Side-chain swaps in a minibinder against SKA complex subunit 1

A shallow protein surface that mixes greasy and charged groups poses a chemical problem: a binder must cover the nonpolar parts while compensating any polar group it strips of water. The site on SKA complex subunit 1 from Psittaciformes presents tyrosines and aliphatic side chains among acidic and basic ones, spread over helices and loops. All structures and binding outcomes described here are computational estimates, and none has been measured.

Target sequence: MKGHITCDQINVVINNLNRAMMAKYKVRDQAVGSMSTTDKTLYYKYLEQENKDTEGCYFIVEDDIKLFTGMKTDKRFRQILVILRHCRRLREIRSSGIIRYVIY

Starting minibinder, 93 residues: NMSAAEIQKRALRVHAILKRGLKEKQLKEAEKEVNETLKEMNSKEAAAYLNIAIDIHEYFLNNTAKSKESKELLRKALKKLRKKLKVAEEANQ

This is the structural model for those sequences.
Amino acid sequence: MKGHITCDQINVVINNLNRAMMAKYKVRDQAVGSMSTTDKTLYYKYLEQENKDTEGCYFIVEDDIKLFTGMKTDKRFRQILVILRHCRRLREIRSSGIIRYVIY
Amino acid sequence: NMSAAEIQKRALRVHAILKRGLKEKQLKEAEKEVNETLKEMNSKEAAAYLNIAIDIHEYFLNNTAKSKESKELLRKALKKLRKKLKVAEEANQ
Repeated sequence: MKGHITCDQINVVINNLNRAMMAKYKVRDQAVGSMSTTDKTLYYKYLEQENKDTEGCYFIVEDDIKLFTGMKTDKRFRQILVILRHCRRLREIRSSGIIRYVIY
Repeated sequence: NMSAAEIQKRALRVHAILKRGLKEKQLKEAEKEVNETLKEMNSKEAAAYLNIAIDIHEYFLNNTAKSKESKELLRKALKKLRKKLKVAEEANQ
């Protein structure tokens, strides 16, 4: 674990966070009448995740990252999130037992 | 004459109710919302609305409800909604 996080690994995580964000909101911003069954399930899930703390924010959760990128959300991933938060590239919204990520 | 967007907006009120909880109180509140909304609609609008309301109840049944009580309340609500949908669809023919 120690001292083995490279800039390339950080950049891969940043790119995957952005890909997940874009893929989520492509579904969230659809009109319901045009959605497939799979997209409908995701759409209502995304609406359920929204609350007062998320107003005006684009956010993803860990499941979005797994779904849209296939990336493992292991110990190294979490260490990279700590780095991104410290560098102000990422903010966490923690409410209702869910951790939401806002990417800068 | 309500647009598709207006119908969806009204149906999302049901999502907001069920998001607060899946107990008898919320299921009764959702049923009241559906019944009041249907009074404002013709049969074509009602069918479109009911399809969305059913999708919402199915979502909560399959993804959020954890207790047997909540699941049974949702199944009963879905049965009623599907009957209303069938009536609305028959009136459209």

The binder initially meets the target through Q8, L12, H15 and K19 on its first helix and D55, I56, Y59 and T64 on its third. Each mutant is built on the baseline, the best design so far, and its swaps are carried forward only if it is predicted to improve on that design.

I56H, when placed in the starting design, favorably shifts predicted binding. Isoleucine at this third-helix position only packs against target Y44. Histidine lies against both target Y43 and Y44, hydrogen bonds to Y43, and makes a backbone hydrogen bond to Y44. A ring with polar nitrogens plausibly suits tyrosines, which offer both a flat face and a hydroxyl. The pose also moves: binder I52 and D55 reach target V32, while binder Q8 gives up its packing on V32 and its bond to Y43, so the benefit may not be purely local. This mutant becomes the baseline.

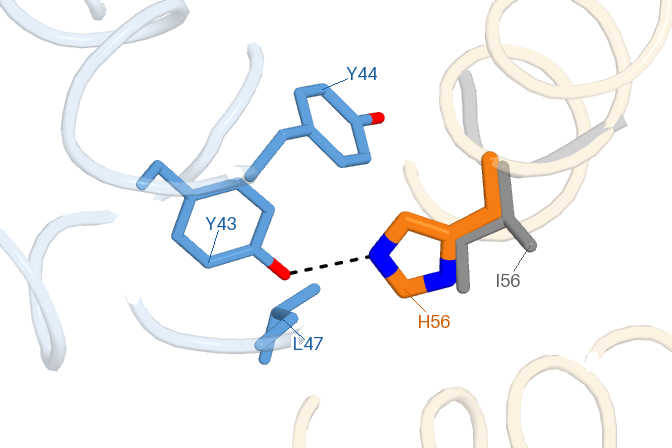
I56H near target Y43, Y44 and L47, with the old binder laid onto the new pose; in close-ups the old side chain is gray, the new one orange and target residues blue. These views use one predicted model apiece and draw its polar contacts as dashes; a bond that most other predictions lack is treated as absent in the text.

Consider K19M. Relative to the baseline, the predicted affinity is sharply lowered. This first-helix lysine hydrogen bonds to the backbone of target L47, E48 and E50, where a helix gives way to a loop. Methionine has a similar reach but cannot donate hydrogen bonds, which may be why the mutant cannot be placed reliably on the target.

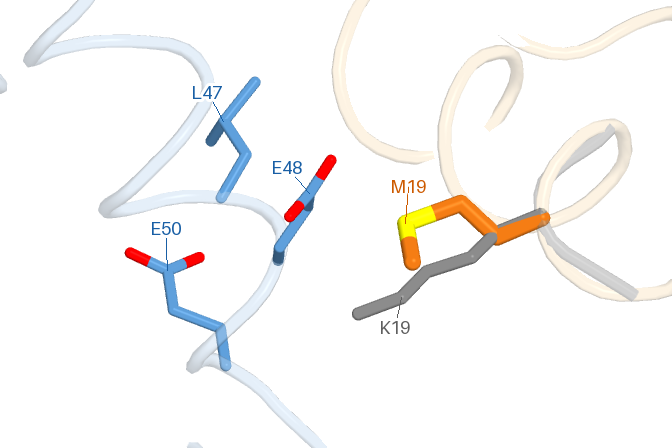
K19M laid onto the earlier design's pose, with target L47, E48 and E50.

Against the target, the L12Y mutant is predicted to perform worse than the baseline. Leucine, on the first helix, rests on target L47. Tyrosine keeps that contact and extends to target E50, so the drop is not explained by lost packing. The ring may be too bulky for the space.

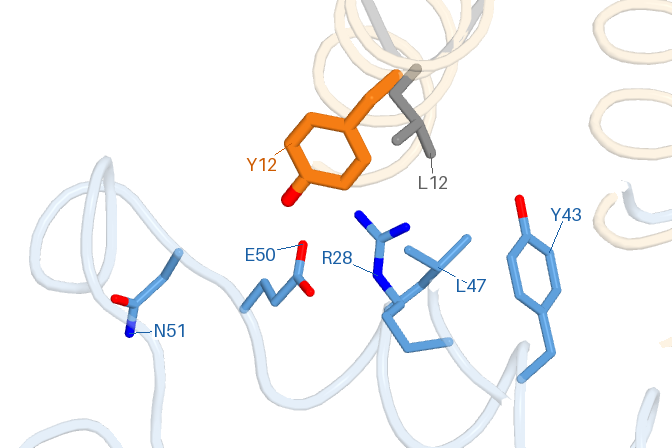
L12Y with target R28, Y43, L47, E50 and N51.

D55V is expected to weaken the complex. The third-helix aspartate forms a salt bridge with target K40, hydrogen bonds to target Y44 and packs on target V32. Valine retains only the V32 contact, and binder H56 loses its bond to target Y43. The position appears to need the carboxylate's polar pairing as well as contact with a greasy neighbor.

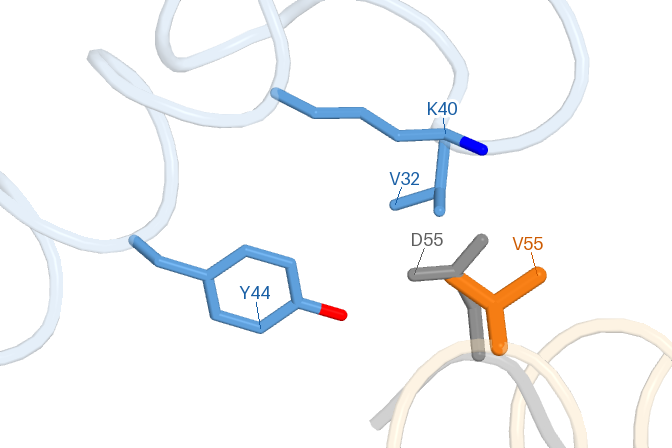
D55V with target V32, K40 and Y44.

Placed in the baseline, L12I shifts modelled binding favorably. Both isomers pack on target L47. Binder H15 gains packing on target Y44, but it does so in the two preceding mutants too, so the contacts do not account for the gain. Isoleucine branches closer to the backbone and may simply fit better. The baseline now carries I56H/L12I.

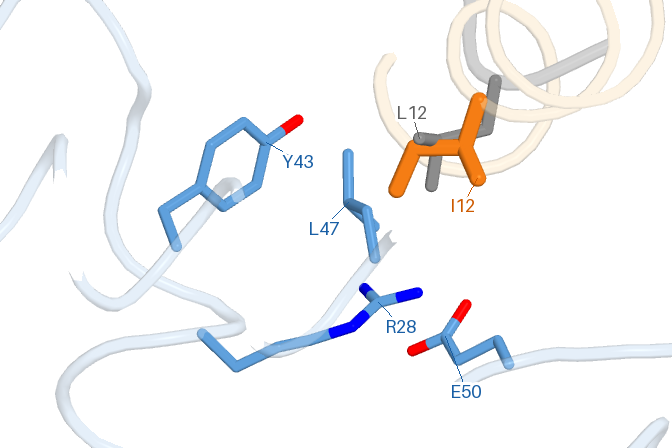
L12I with target R28, Y43, L47 and E50.

With Q8H, the computed affinity is lowered relative to the baseline. Glutamine, early in the first helix, hydrogen bonds to the backbone of target Q30 in a loop. Histidine instead packs on target D29 and Y43 and bonds to Y43. These new contacts apparently do not make up for releasing the loop backbone.

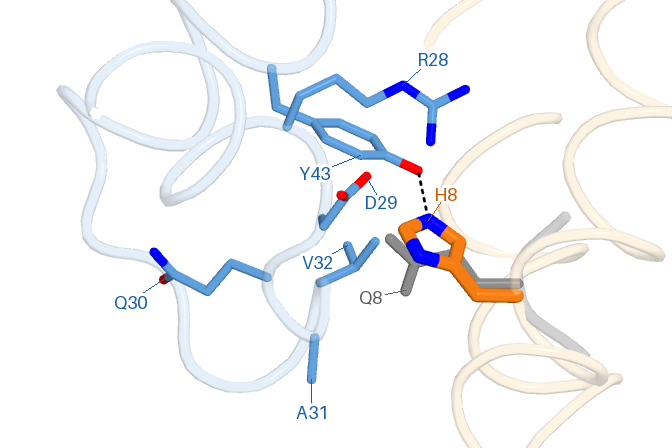
Q8H with target R28 through V32 and Y43.

The D55P/Y59N mutant is predicted to perform far worse than the baseline. Proline keeps the packing on target V32 and the backbone bond to target Y44, but forfeits the salt bridge to target K40 and the side-chain bond to Y44. Asparagine, a turn further along the third helix, still touches Y44, though with less surface than tyrosine offers. Proline may also distort the helix, but the two swaps cannot be judged separately.

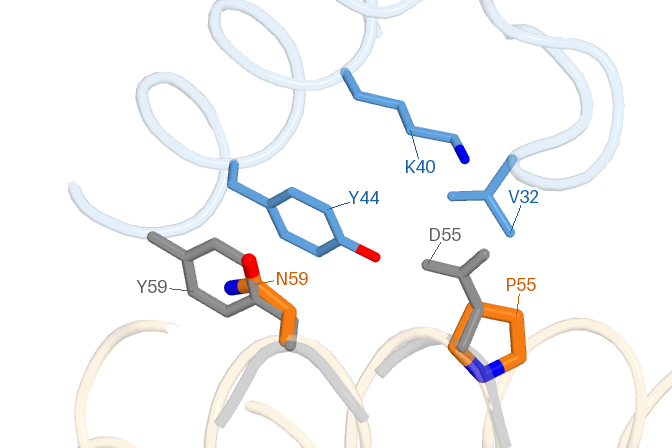
D55P/Y59N with target V32, K40 and Y44.

Q8N is expected to loosen the complex. Asparagine preserves the amide but is one methylene shorter. It loses the bond to the backbone of target Q30 and only grazes target R28, D29, Q30 and Y43, suggesting that reach matters here along with the functional group.

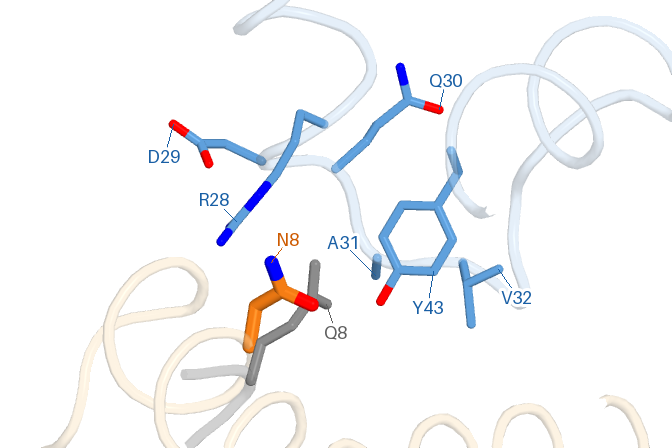
Q8N with target R28 through V32 and Y43.

K19A, introduced into the baseline, shifts predicted binding very unfavorably. Lysine packs on target E48 and bonds to the backbone of target E48 and E50, whereas alanine makes no lasting contact. Since methionine does not substitute either, the likely requirement is the charged amino group at the tip, which can donate hydrogen bonds to backbone carbonyls in an acidic neighborhood.

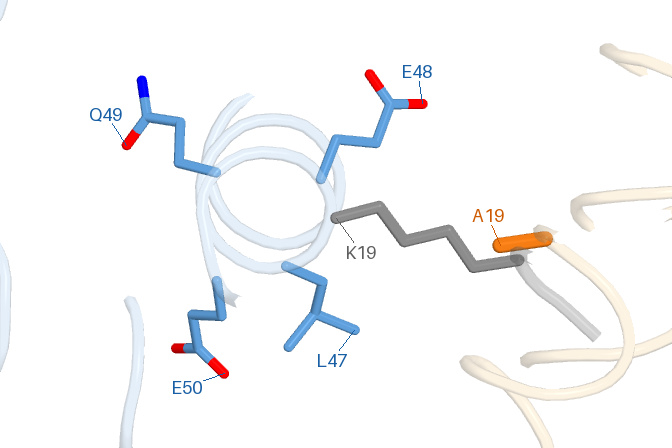
K19A with target L47, E48, Q49 and E50.

Consider H56F. The modelled affinity falls below that of the baseline. Phenylalanine still packs on target Y43 and Y44 and adds target L47, but it cannot hydrogen bond to Y43, and binder D55 slips off target V32. Histidine is thus favored over both an aliphatic and an aromatic hydrocarbon, which points to its polar ring as the useful feature.

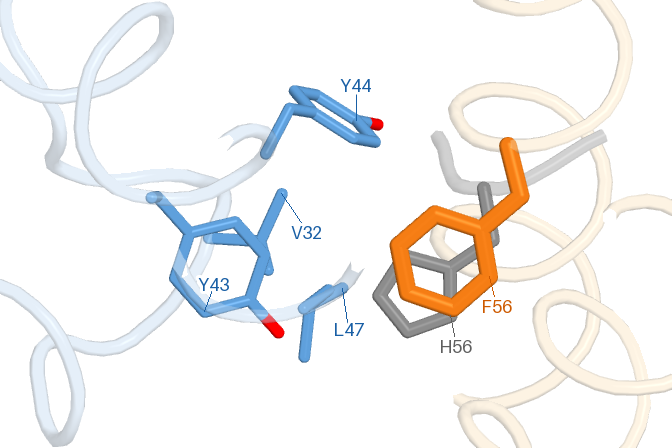
H56F with target V32, Y43, Y44 and L47.

Against the target, the I52F mutant is computed to fare much worse than the baseline. Isoleucine, on the third helix, only brushes target V32, and with phenylalanine no dependable binding arrangement emerges. The contacts give no cause, although the larger ring could crowd the target or disturb the binder's own packing.

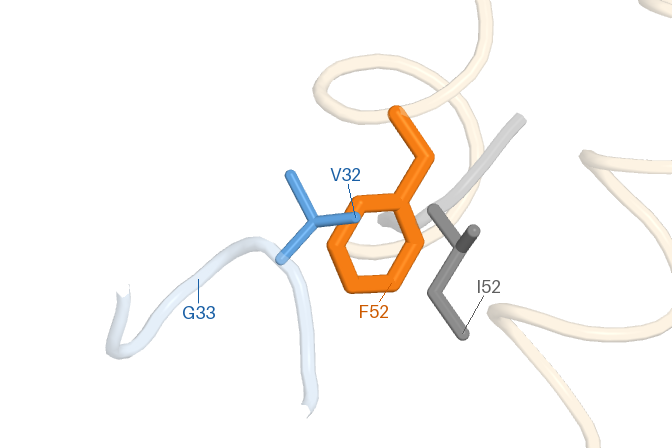
I52F with target V32 and G33.

H15F/A48S is expected to strengthen the complex. On the first helix, phenylalanine packs on target Y44 and L47 just as histidine does, while neither alanine nor serine at third-helix position 48 touches the target consistently. A less polar residue at 15 might cover this patch more favorably, but the pair does not reveal which swap is responsible. Both join the baseline.

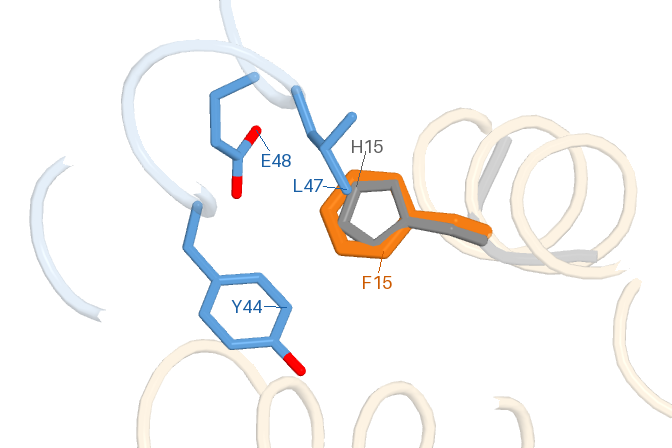
H15F with target Y44, L47 and E48.

Q8E, when placed in this baseline, moves predicted binding strongly in the unfavorable direction. Glutamine here bonds to the backbone of both target Q30 and V32. Glutamate exchanges these bonds for a salt bridge with target R28 and a hydrogen bond to target Y43. It matches glutamine in length but lacks the amide donor, so the result suggests that holding the backbone is worth more than the new ion pair.

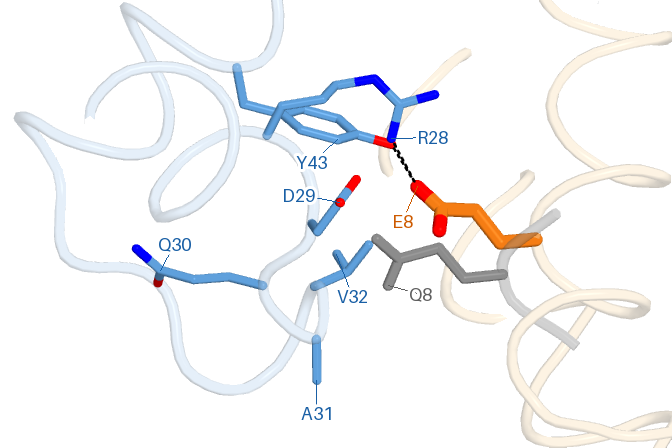
Q8E with target R28 through V32 and Y43.

For I12Y, the predicted affinity is greatly lowered relative to the baseline. Tyrosine leaves target L47, the partner of isoleucine, to pack on target E50 and bond to its backbone. Binder Q8 loses its bonds to target Q30 and V32, and binder K19 trades packing on target E48 for a salt bridge. A bulky residue at 12 seems to unsettle its neighbors along the helix.

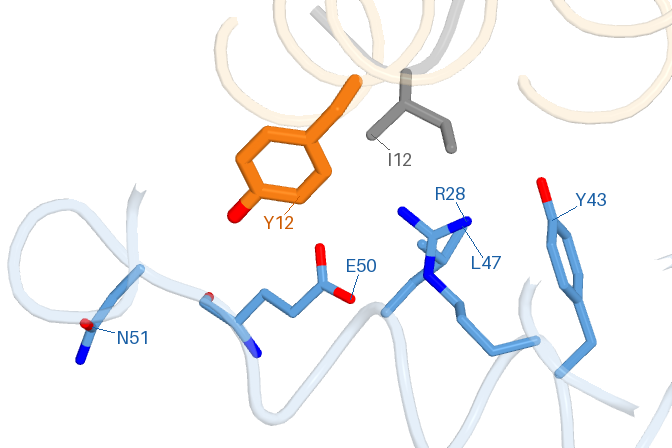
I12Y with target R28, Y43, L47, E50 and N51.

The F15V mutant is predicted to perform about on par with the baseline, and is not adopted. Valine keeps the contact with target L47 but not with target Y44. Elsewhere, binder K19 gains a bond to the L47 backbone and binder I52 replaces binder D55 against target V32. An aromatic ring at 15 therefore looks dispensable, at least with serine at binder position 48.

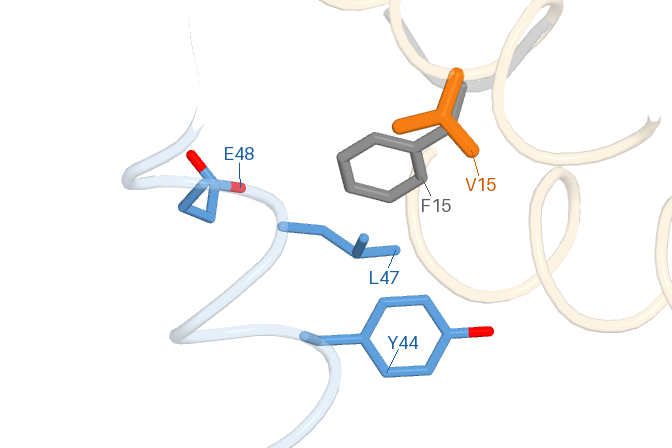
F15V with target Y44, L47 and E48.

I12V is expected to make the complex weaker. Valine retains the branching of isoleucine but is a carbon smaller, and it only skims target R28, Y43 and L47. Binder F15 also comes away from target Y44 and L47. Branching alone seems insufficient without the length to rest on L47.

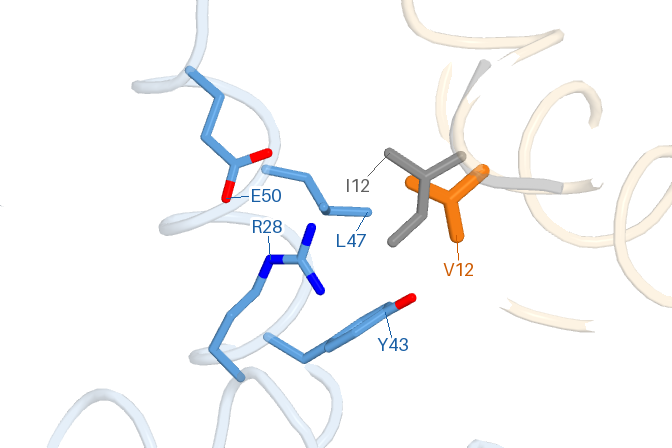
I12V with target R28, Y43, L47 and E50.

Returning leucine to the baseline with I12L shifts computed binding unfavorably. Packing on target L47 persists, but binder Q8 moves from the backbone of target Q30 and V32 to that of target R28. This agrees with the earlier comparison of the isomers and hints that shape at 12 influences how the first helix sits.

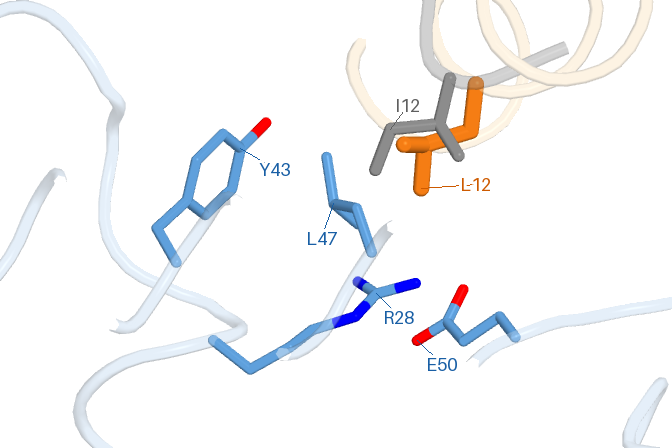
I12L with target R28, Y43, L47 and E50.

Consider I12P. Relative to the baseline, the expected affinity is much lower. Proline, like isoleucine, packs on target L47, but binder Q8 loses its bond to the backbone of target V32. Proline has no backbone NH and tends to kink a helix, which may matter more than that modest change in contacts.

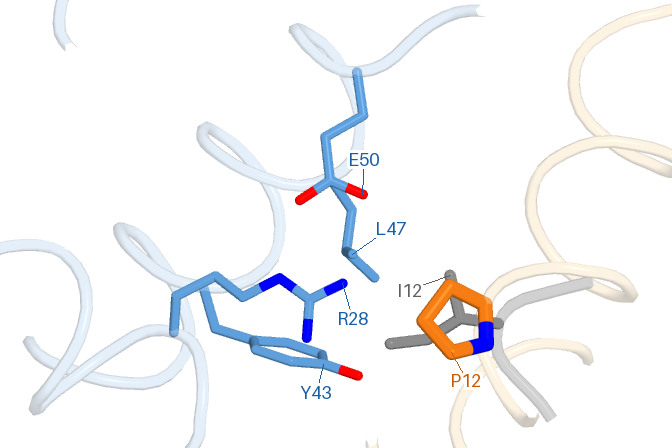
I12P with target R28, Y43, L47 and E50.

Against the target, the Q8Y/I12K mutant is predicted to do far worse than the baseline. Tyrosine packs on target R28 and Y43 in place of glutamine's bonds to the backbone of target Q30 and V32. Lysine keeps the contact with target L47 and forms a salt bridge with target E50, but brings its positive charge close to target R28. Either the lost bonds or the repulsion could contribute, and neither swap is tested alone.

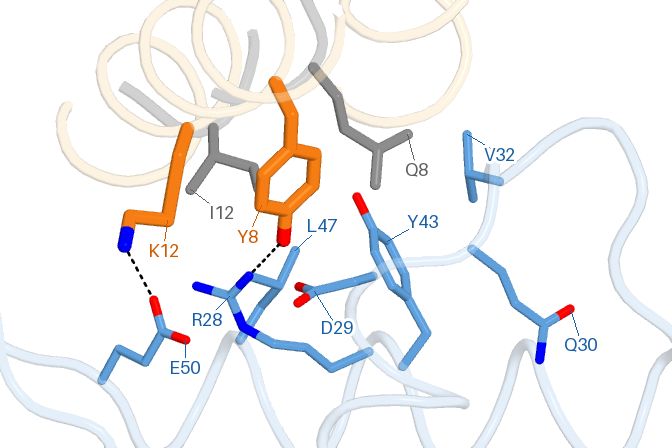
Q8Y/I12K with target R28, D29, Q30, V32, Y43, L47 and E50.

The best design overall is L12I/H15F/A48S/I56H. It is predicted to bind far better than the starting design, and its interface is modelled with confidence.

Final sequence: NMSAAEIQKRAIRVFAILKRGLKEKQLKEAEKEVNETLKEMNSKEAASYLNIAIDHHEYFLNNTAKSKESKELLRKALKKLRKKLKVAEEANQ

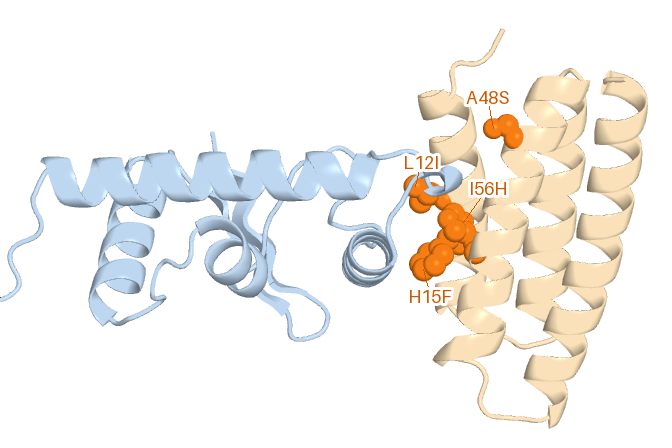
The final complex, with the target pale blue, the binder pale orange and side chains that differ from the start shown as orange spheres.

The predictions favor a binder that covers target Y43, Y44 and L47 and secures the backbone on either side with long hydrogen-bond donors. On the binder's first helix, these are glutamine at 8, for target Q30 and V32, and lysine at 19, for target E48 and E50. Between them, position 12 does best with isoleucine against target L47, while position 15 accepts either phenylalanine or valine. On the third helix, the predictions favor aspartate at 55, paired with target K40 and Y44, and histidine at 56, which both packs on the tyrosines and bonds to Y43. Binder Y59 rests on target Y44 and bonds to target E48, though its contribution is not isolated.

The predictions disfavor purely nonpolar replacements at binder positions 19, 55 and 56, a shorter, acidic or ring-shaped side chain at 8, added bulk at 12 or 52, and valine or proline at 12. New contacts, even salt bridges, are not enough in these models when they come at the expense of the bonds to the target's backbone.